The site in question asks a binder to cover a greasy patch while satisfying the charges around it. It lies on a JAB1/MPN/MOV34 metalloenzyme domain-containing protein from Chloroflexota, where a leucine-rich helix and nearby tyrosines are bordered by glutamates and arginines. The binder is a 68-residue minibinder that presents two helices to this surface. Nothing here is measured: the structures are models, and each effect on binding is a computational judgment of the modelled interface.

Target sequence: MGRTDSIICDFNELIFGGGGIMLPTLVIPSACYHRMLKHIQACIPEEACGILGGKGMNVELVIPVTNREHSPVRFYMEPLELLHALETLESEQLEMNGIFHSHPTGPQIPSETDIKEFLYTGIPTLIWSYTDTGWVLRAFQICKGNYEEIGLYLE

Starting binder: VSAEERRERRRQFLRDMRAVLDALLEMHEEALEEAEEDGLSYDEADAQFERMKENLERYIAASLAQFN

In silico complex, binder last:
């Protein structure tokens, strides 16, 4: 009981500088939400991926990236495209504040592979999962072989 | 470290990564030309280039935490 509350408070301190007990929340404009969804749908049956740019926890830009693996169960962002995407964010005075990918057939949470192979420490990962009711988006912070779900607010 | 200093370090990092990528592209092009002159398949040159790109992405990912 107290351990869970302590972990949540520590996470809030890390992300929001000790501003309270609110869960960290990524703010996603409707246009950005639909931009990701369009890309996810276009890549079926393969996992899709890309990066998000913005300021703090406010998403402003979606940049789809080719999944070099071309796989329904793994993703690996094409490095040339990734560099171009980061250069684009810099030119827009934005920072990378999210990485997204899709699970056409996988779970709604980070897979064992996602956790083990996660390279982008400190950057939220967003997972699109296909369910009975359609595509669902959830966001997580992955660290040290584990994960914590974070909030999403759709504008 | 100030937010402005962090942004400048990130800009310099990206310029350096662009220079590395450009060098890899030149090396790959030279390797393809050598294979063609020798009547060899492009497969080894292409495989090496893919490995180098993969290493670059890992380096970028590991480095990003320094600048956010």
């Amino acid at each position: 009981m107290g351990r869970t509350d302590s972990i949540i408070c520590d996470f809030n301190e890390l992300i929001f500088g000790g501003g309270g007990i609110m869960l960290p929340t990524l703010v996603i404009p409707s246009a950005c939400y639909h931009r990701m969804l369009k890309h996810i749908q276009a890549c079926i049956p393969e996992e899709a991926c890309g990066i998000l740019g913005g300021k703090g926890m406010n998403v402003e830009l979606v940049i789809p990236v080719t999944n070099r693996e071309h796989s329904p169960v793994r993703f690996y962002m094409e490095p040339l495209e990734l560099l171009h995407a980061l250069e684009t964010l810099e030119s827009e005075q934005l920072e990378m504040n999210g990485i997204f990918h899709s699970h056409p057939t996988g779970p709604q949470i980070p897979s064992e592979t996602d956790i083990k192979e996660f390279l982008y420490t400190g950057i939220p990962t967003l997972i699109w999962s296909y369910t009975d009711t359609g595509w669902v988006l959830r966001a997580f912070q992955i660290c040290k072989g584990n994960y914590e779900e974070i909030g999403l607010y759709l504008e | 470290v100030s937010a402005e200093e962090r942004r400048e370090r990130r800009r310099q990092f990206l310029r350096d990564m662009r220079a590395v990528l450009d060098a890899l592209l030149e090396m790959h092009e030279e390797a393809l030309e050598e294979a063609e002159e020798d009547g060899l398949s492009y497969d080894e040159a292409d495989a090496q280039f893919e490995r180098m790109k993969e290493n670059l992405e890992r380096y970028i990912a590991a480095s990003l935490a320094q600048f956010n």

At the start, the binder's first helix lays L14, M17 and L21 against target L80, L83 and L86, while its R10, R11 and R18 pair with target E87, E90 and E95. The second helix runs past target R68, Y76, L82, L119 and Y120. All substitutions are in the binder, and each variant is built on, and compared with, the best design so far.

## Variant 1: R10K+E54L+E57Q

Binder R10 forms salt bridges with target E90 and E95. Binder E54 pairs with target R68 and hydrogen-bonds to the Y76 backbone, while E57 hydrogen-bonds to target Y76 and Y120. Predicted binding is essentially unchanged, so the starting design stays. K10 keeps only the E90 bridge, L54 merely packs against Y76, and Q57 preserves both hydrogen bonds and adds target L119. Losses and gains may cancel.

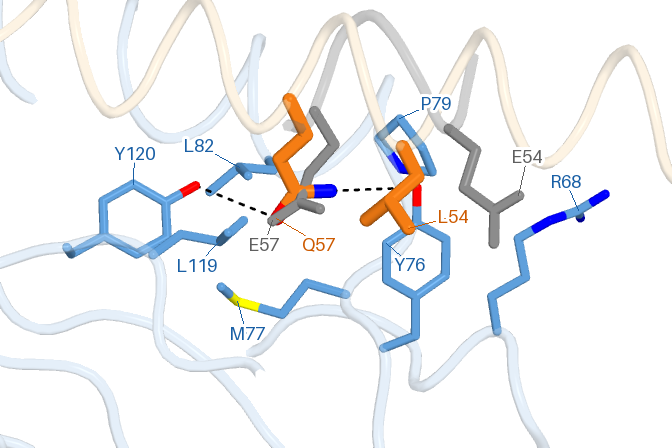
E57Q and E54L near target R68, Y76 and Y120, with old side chains gray, new ones orange and target residues blue. In every panel, a dashed line is a polar contact in that particular model; the text counts only contacts that most of the models share.

## Variant 2: E57V

Besides its hydrogen bonds, binder E57 packs against target Y76 and L82. The substitution is computed to be neutral and is not kept. Valine touches target P79, L82 and L83, while several first-helix contacts rearrange. Nonpolar packing apparently makes up for the lost hydrogen bonds.

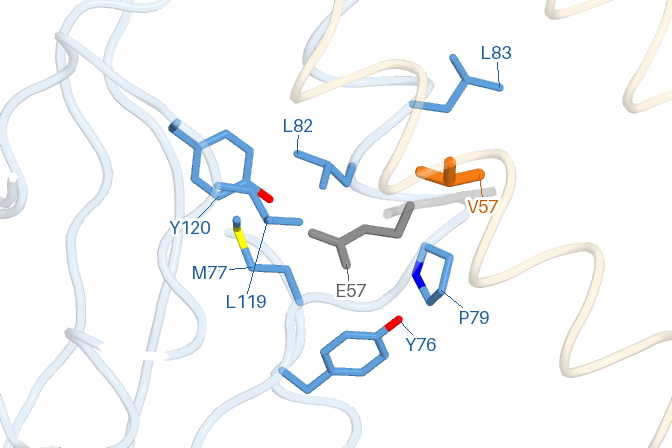
E57V among target Y76, P79, L82 and L83.

## Variant 3: E54R

This substitution reverses the charge of the binder glutamate that pairs with target R68 and rests on Y76. It is predicted to strengthen binding and is carried forward. Arginine forms a salt bridge with target E69 instead, keeping the Y76 packing and backbone hydrogen bond. Since binder E50 already serves R68, engaging a second target charge may be worth more than sharing the first.

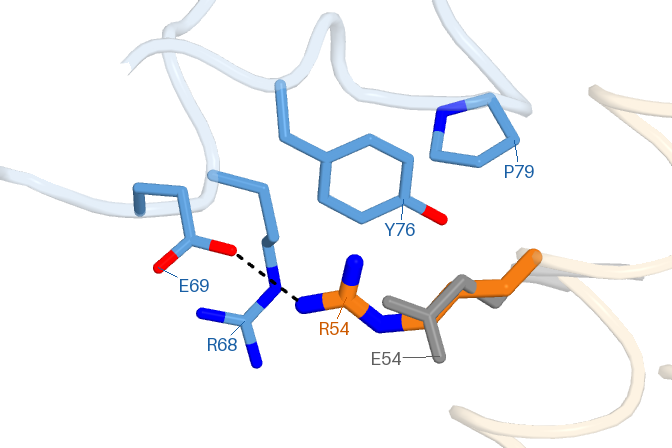
E54R beside target R68, E69 and Y76.

## Variant 4: R58Y

Binder R58 only grazes target L119. The change is computed to be unfavorable and is dropped. Tyrosine does pack against L119, so the contacts leave the loss unexplained.

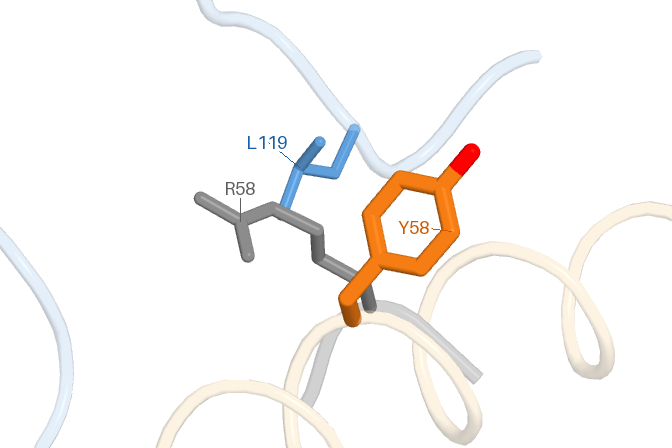
R58Y next to target L119.

## Variant 5: R10T+L25F+L64H

Binder R10 bridges to target E90 and E95, L25 rests on target L80, and L64 lies against target L86 and Y120. The combination is predicted to weaken binding sharply and is discarded. The model finds no reliable placement for the binder. Removing a charge and putting polar histidine on a nonpolar surface are plausible causes, but no single substitution can be blamed.

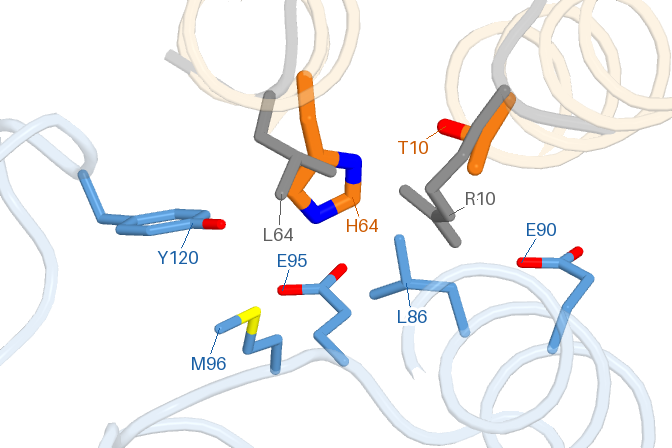
L64H and R10T laid onto the earlier design's pose, near target L86, E90, E95 and Y120.

## Variant 6: N68K

The binder's last residue, N68, makes only glancing contact with target E95. Lysine leaves predicted binding about where it was and is not adopted. It packs against target I123 without forming a salt bridge to E95, so its charge seems to go unused.

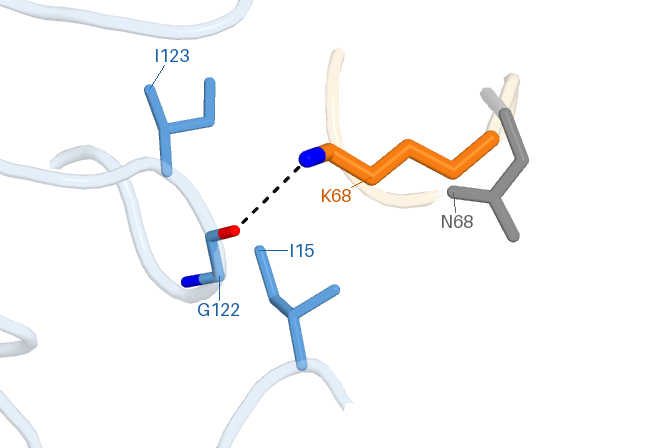
N68K near target G122 and I123.

## Variant 7: E57F

In the best design so far, binder E57 packs against target Y76 and L119 and hydrogen-bonds to Y120. Phenylalanine is computed to be strongly unfavorable and is set aside. It touches target Y76, M77, P79, L82 and Y120, but binder R10 loses its bridge to target E95. Given that valine is tolerated here, the ring is probably too bulky for the helices to seat well.

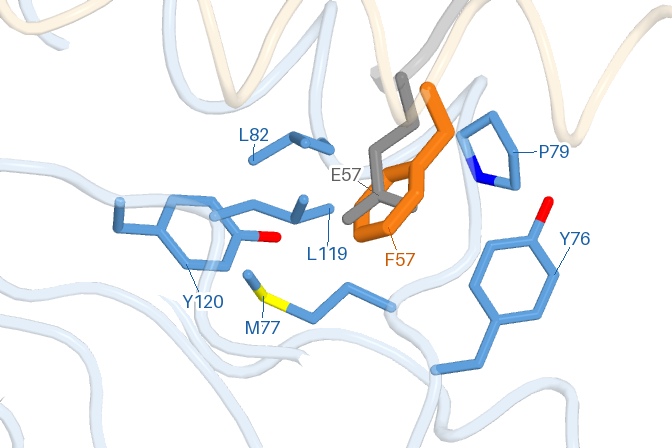
E57F amid target Y76, M77, P79, L82 and Y120.

## Variant 8: R54W

Binder R54 holds target E69 by a salt bridge and Y76 by packing and a backbone hydrogen bond. Tryptophan is predicted to weaken binding, so arginine stays. Only the Y76 packing survives, and binder K53 also loses its bridge to target E78. A larger ring seems a poor exchange for these polar contacts.

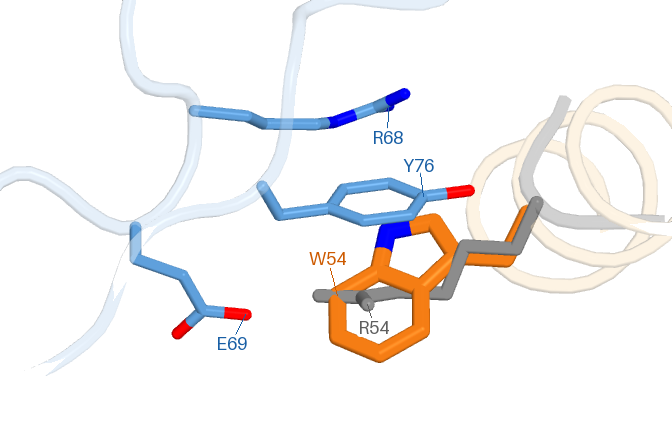
R54W beside target R68, E69 and Y76.

## Variant 9: N68Q

Binder N68, which just brushes target E95, grows by one methylene. This is computed to be favorable and joins the best design so far. Glutamine packs against target E95 and M96 and hydrogen-bonds to the M96 backbone. The extra length likely brings the amide within reach of the strand, an interaction that lysine does not make.

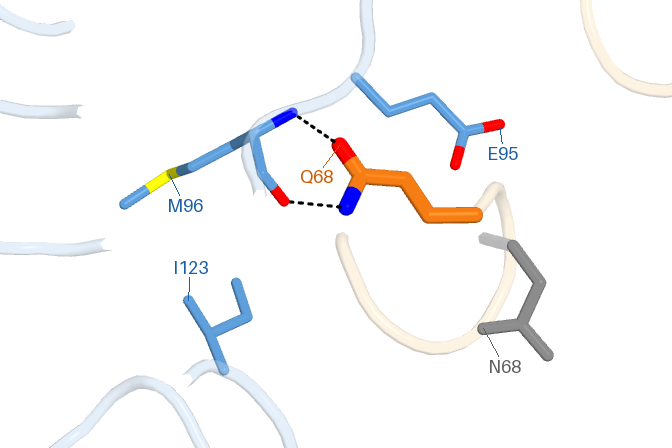
N68Q near target E95, M96 and I123.

## Variant 10: E50D

Binder E50 forms a salt bridge with target R68. Shortening it is predicted to weaken binding, and glutamate is retained. Aspartate still makes the bridge, but binder Q68 no longer packs against target M96. The shorter reach may tug the helix enough to disturb its far end.

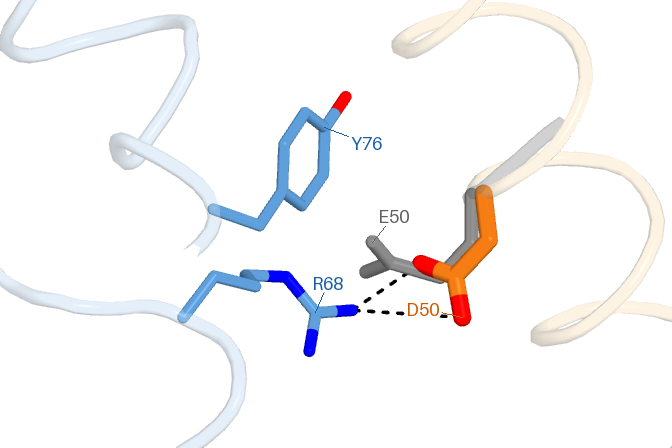
E50D with target R68 and Y76.

## Variant 11: R18M+R58W+I60T

Binder R18 packs against target L83 and pairs with E87, while R58 and I60 lightly touch target L119 and L86, respectively. Together the substitutions are computed to be highly unfavorable and are dropped. The binder adopts a different pose, with W58 on target I123 and neither M18 nor T60 in steady contact. The lost salt bridge may contribute, though the three effects cannot be separated.

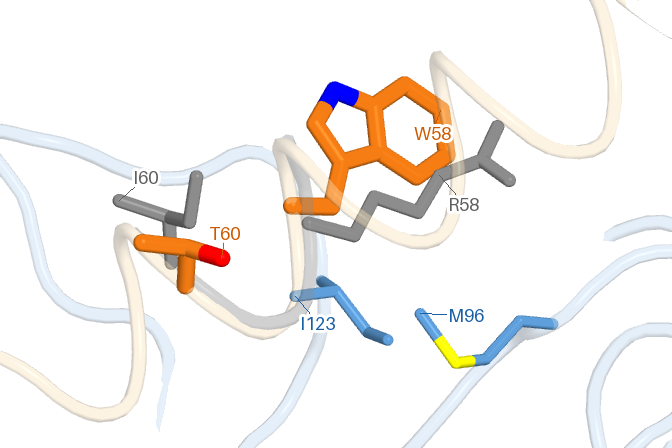
R58W and I60T near target M96 and I123, with the old binder laid onto the new pose.

## Variant 12: E50D+E57M+A61G

Binder E50 pairs with target R68, E57 contacts target Y76, L82 and Y120, and A61 sits against target L119 and Y120. The set is predicted to weaken binding and is not kept. D50 has no stable partner, M57 packs only against target P79, and G61 hardly reaches its neighbors. Binder M17 and K53 lose contacts too, suggesting a general loosening. E50D alone is already unfavorable in the model, so the other two need not be responsible.

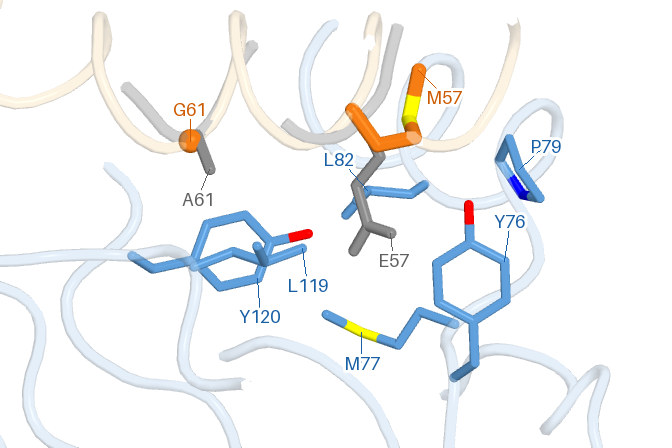
E57M and A61G near target Y76, P79, L119 and Y120.

## Variant 13: I60M

Binder I60 is at the edge of contact with target L86. Methionine makes no appreciable difference to predicted binding, so isoleucine remains. The longer chain reaches target L82 and L83, but this packing alone appears insufficient for a gain.

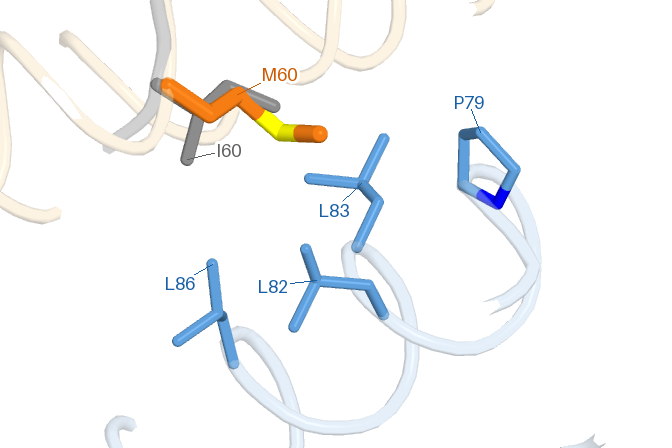
I60M facing target P79, L82, L83 and L86.

## Variant 14: L64M

Binder L64 packs against target L86 and Y120. This conservative swap is predicted to weaken binding greatly and is discarded. Methionine scarcely meets L86, and the pose shifts, breaking contacts from binder R10, L14 and R54 to target E95, E87 and Y76, respectively. Leucine's branched shape probably helps hold the whole binder in register.

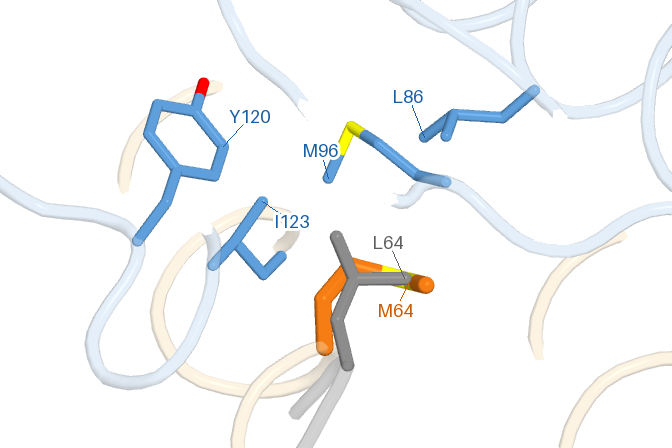
L64M among target L86, M96, Y120 and I123.

## Variant 15: E50Y

Tyrosine replaces the binder glutamate that pairs with target R68. The result is computed to be very unfavorable, and E50 stays. Y50 finds no lasting contact, and the binder docks differently. The salt bridge likely helps orient this end of the second helix.

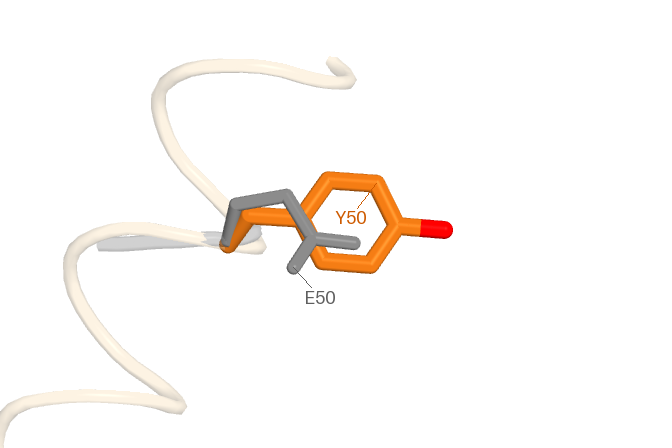
E50Y, with the old binder laid onto the new pose and no target residue close enough to draw.

## Variant 16: D22Y+I60M+A61I

Binder D22 has no consistent target contact, I60 skims target L86, and A61 rests on target L119 and Y120. The combination is predicted to strengthen binding, and all three are carried forward. Y22 packs against target L80, M60 against P79, L82 and L83, and I61 against M77, L82, M96 and I99. Fuller nonpolar coverage seems to outweigh lost salt bridges to target E78 and E95. Since I60M alone is computed to be neutral, the gain probably needs at least one of its partners.

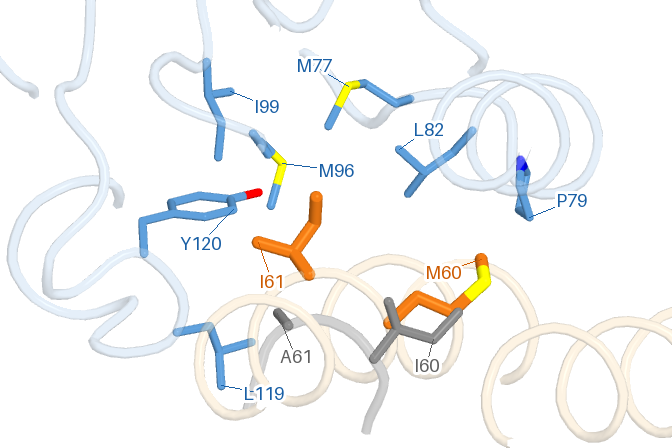
A61I and I60M against target M77, P79, L82, M96 and I99.

## Variant 17: K53G+E57V

Binder K53 now sits near the like charge of target R68. Binder E57 packs against target Y76, M77 and L82 and hydrogen-bonds to the M77 backbone. The pair is computed to be favorable and becomes part of the best design so far. G53 makes only faint contact, V57 packs against target Y76, P79 and L82, and binder R54 regains its hydrogen bond to the Y76 backbone. Relief of charge repulsion may help, or valine may fit better now that its neighbors have changed.

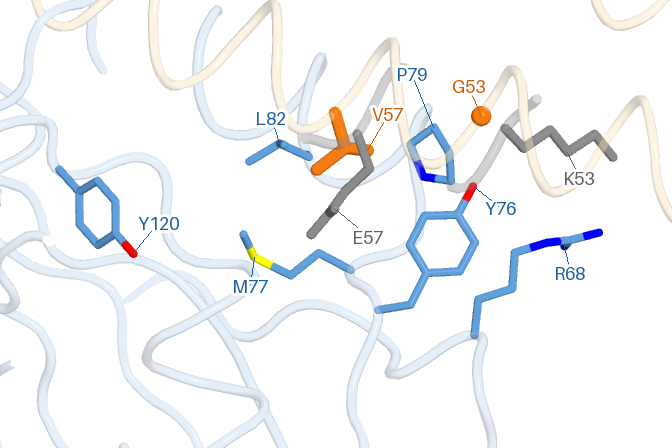
E57V and K53G near target R68, Y76, P79 and L82.

## Variant 18: E50D

Binder E50, still paired with target R68, is shortened in this newer background. Predicted binding holds level, and the substitution is not adopted. Aspartate keeps the bridge and touches target Y76, while binder V57 loses Y76 and binder L21 and F49 pick up target L83 and R68. The contrast with variant 10 suggests that the required reach depends on the surrounding packing.

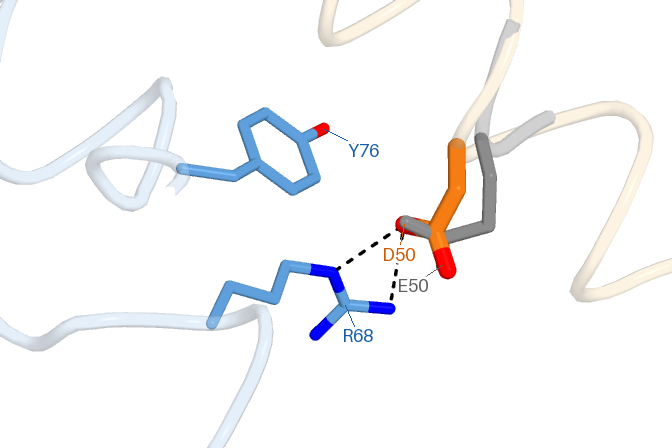
E50D beside target R68 and Y76.

## The design and the site

The best design overall is variant 17, which carries D22Y+K53G+E54R+E57V+I60M+A61I+N68Q. It has a confidently modelled interface and is predicted to bind much more strongly than the starting design.

Final binder: VSAEERRERRRQFLRDMRAVLYALLEMHEEALEEAEEDGLSYDEADAQFERMGRNLVRYMIASLAQFQ

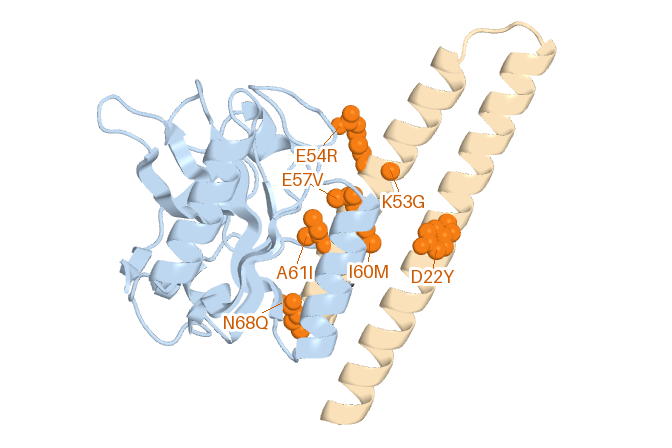
The whole final complex, with the target pale blue, the binder pale orange and side chains that differ from the start as orange spheres.

The predictions favor an aliphatic center over target P79, L82, L83, L86 and I99, supplied by binder V57, M60, I61 and L64, with L14 and L21 packing from the first helix. Shape matters: position 64 favors leucine over methionine, and position 57 accepts valine but not phenylalanine. The gains in this center come from combined substitutions, so individual credit is uncertain.

Around the rim, the predictions favor matched polar groups: an acid at binder position 50 for target R68, arginine at 54 for target E69 and Y76, and glutamine at 68 for the target M96 backbone. Binder R10, R11, R18 and R58 pair with target E90, E87 and E117 in the final model, though their salt bridges are not individually shown to be essential. The predictions argue against aromatic rings at binder positions 50, 54, 57 and 58 and, more tentatively, against a lysine at 53 that lies close to target R68.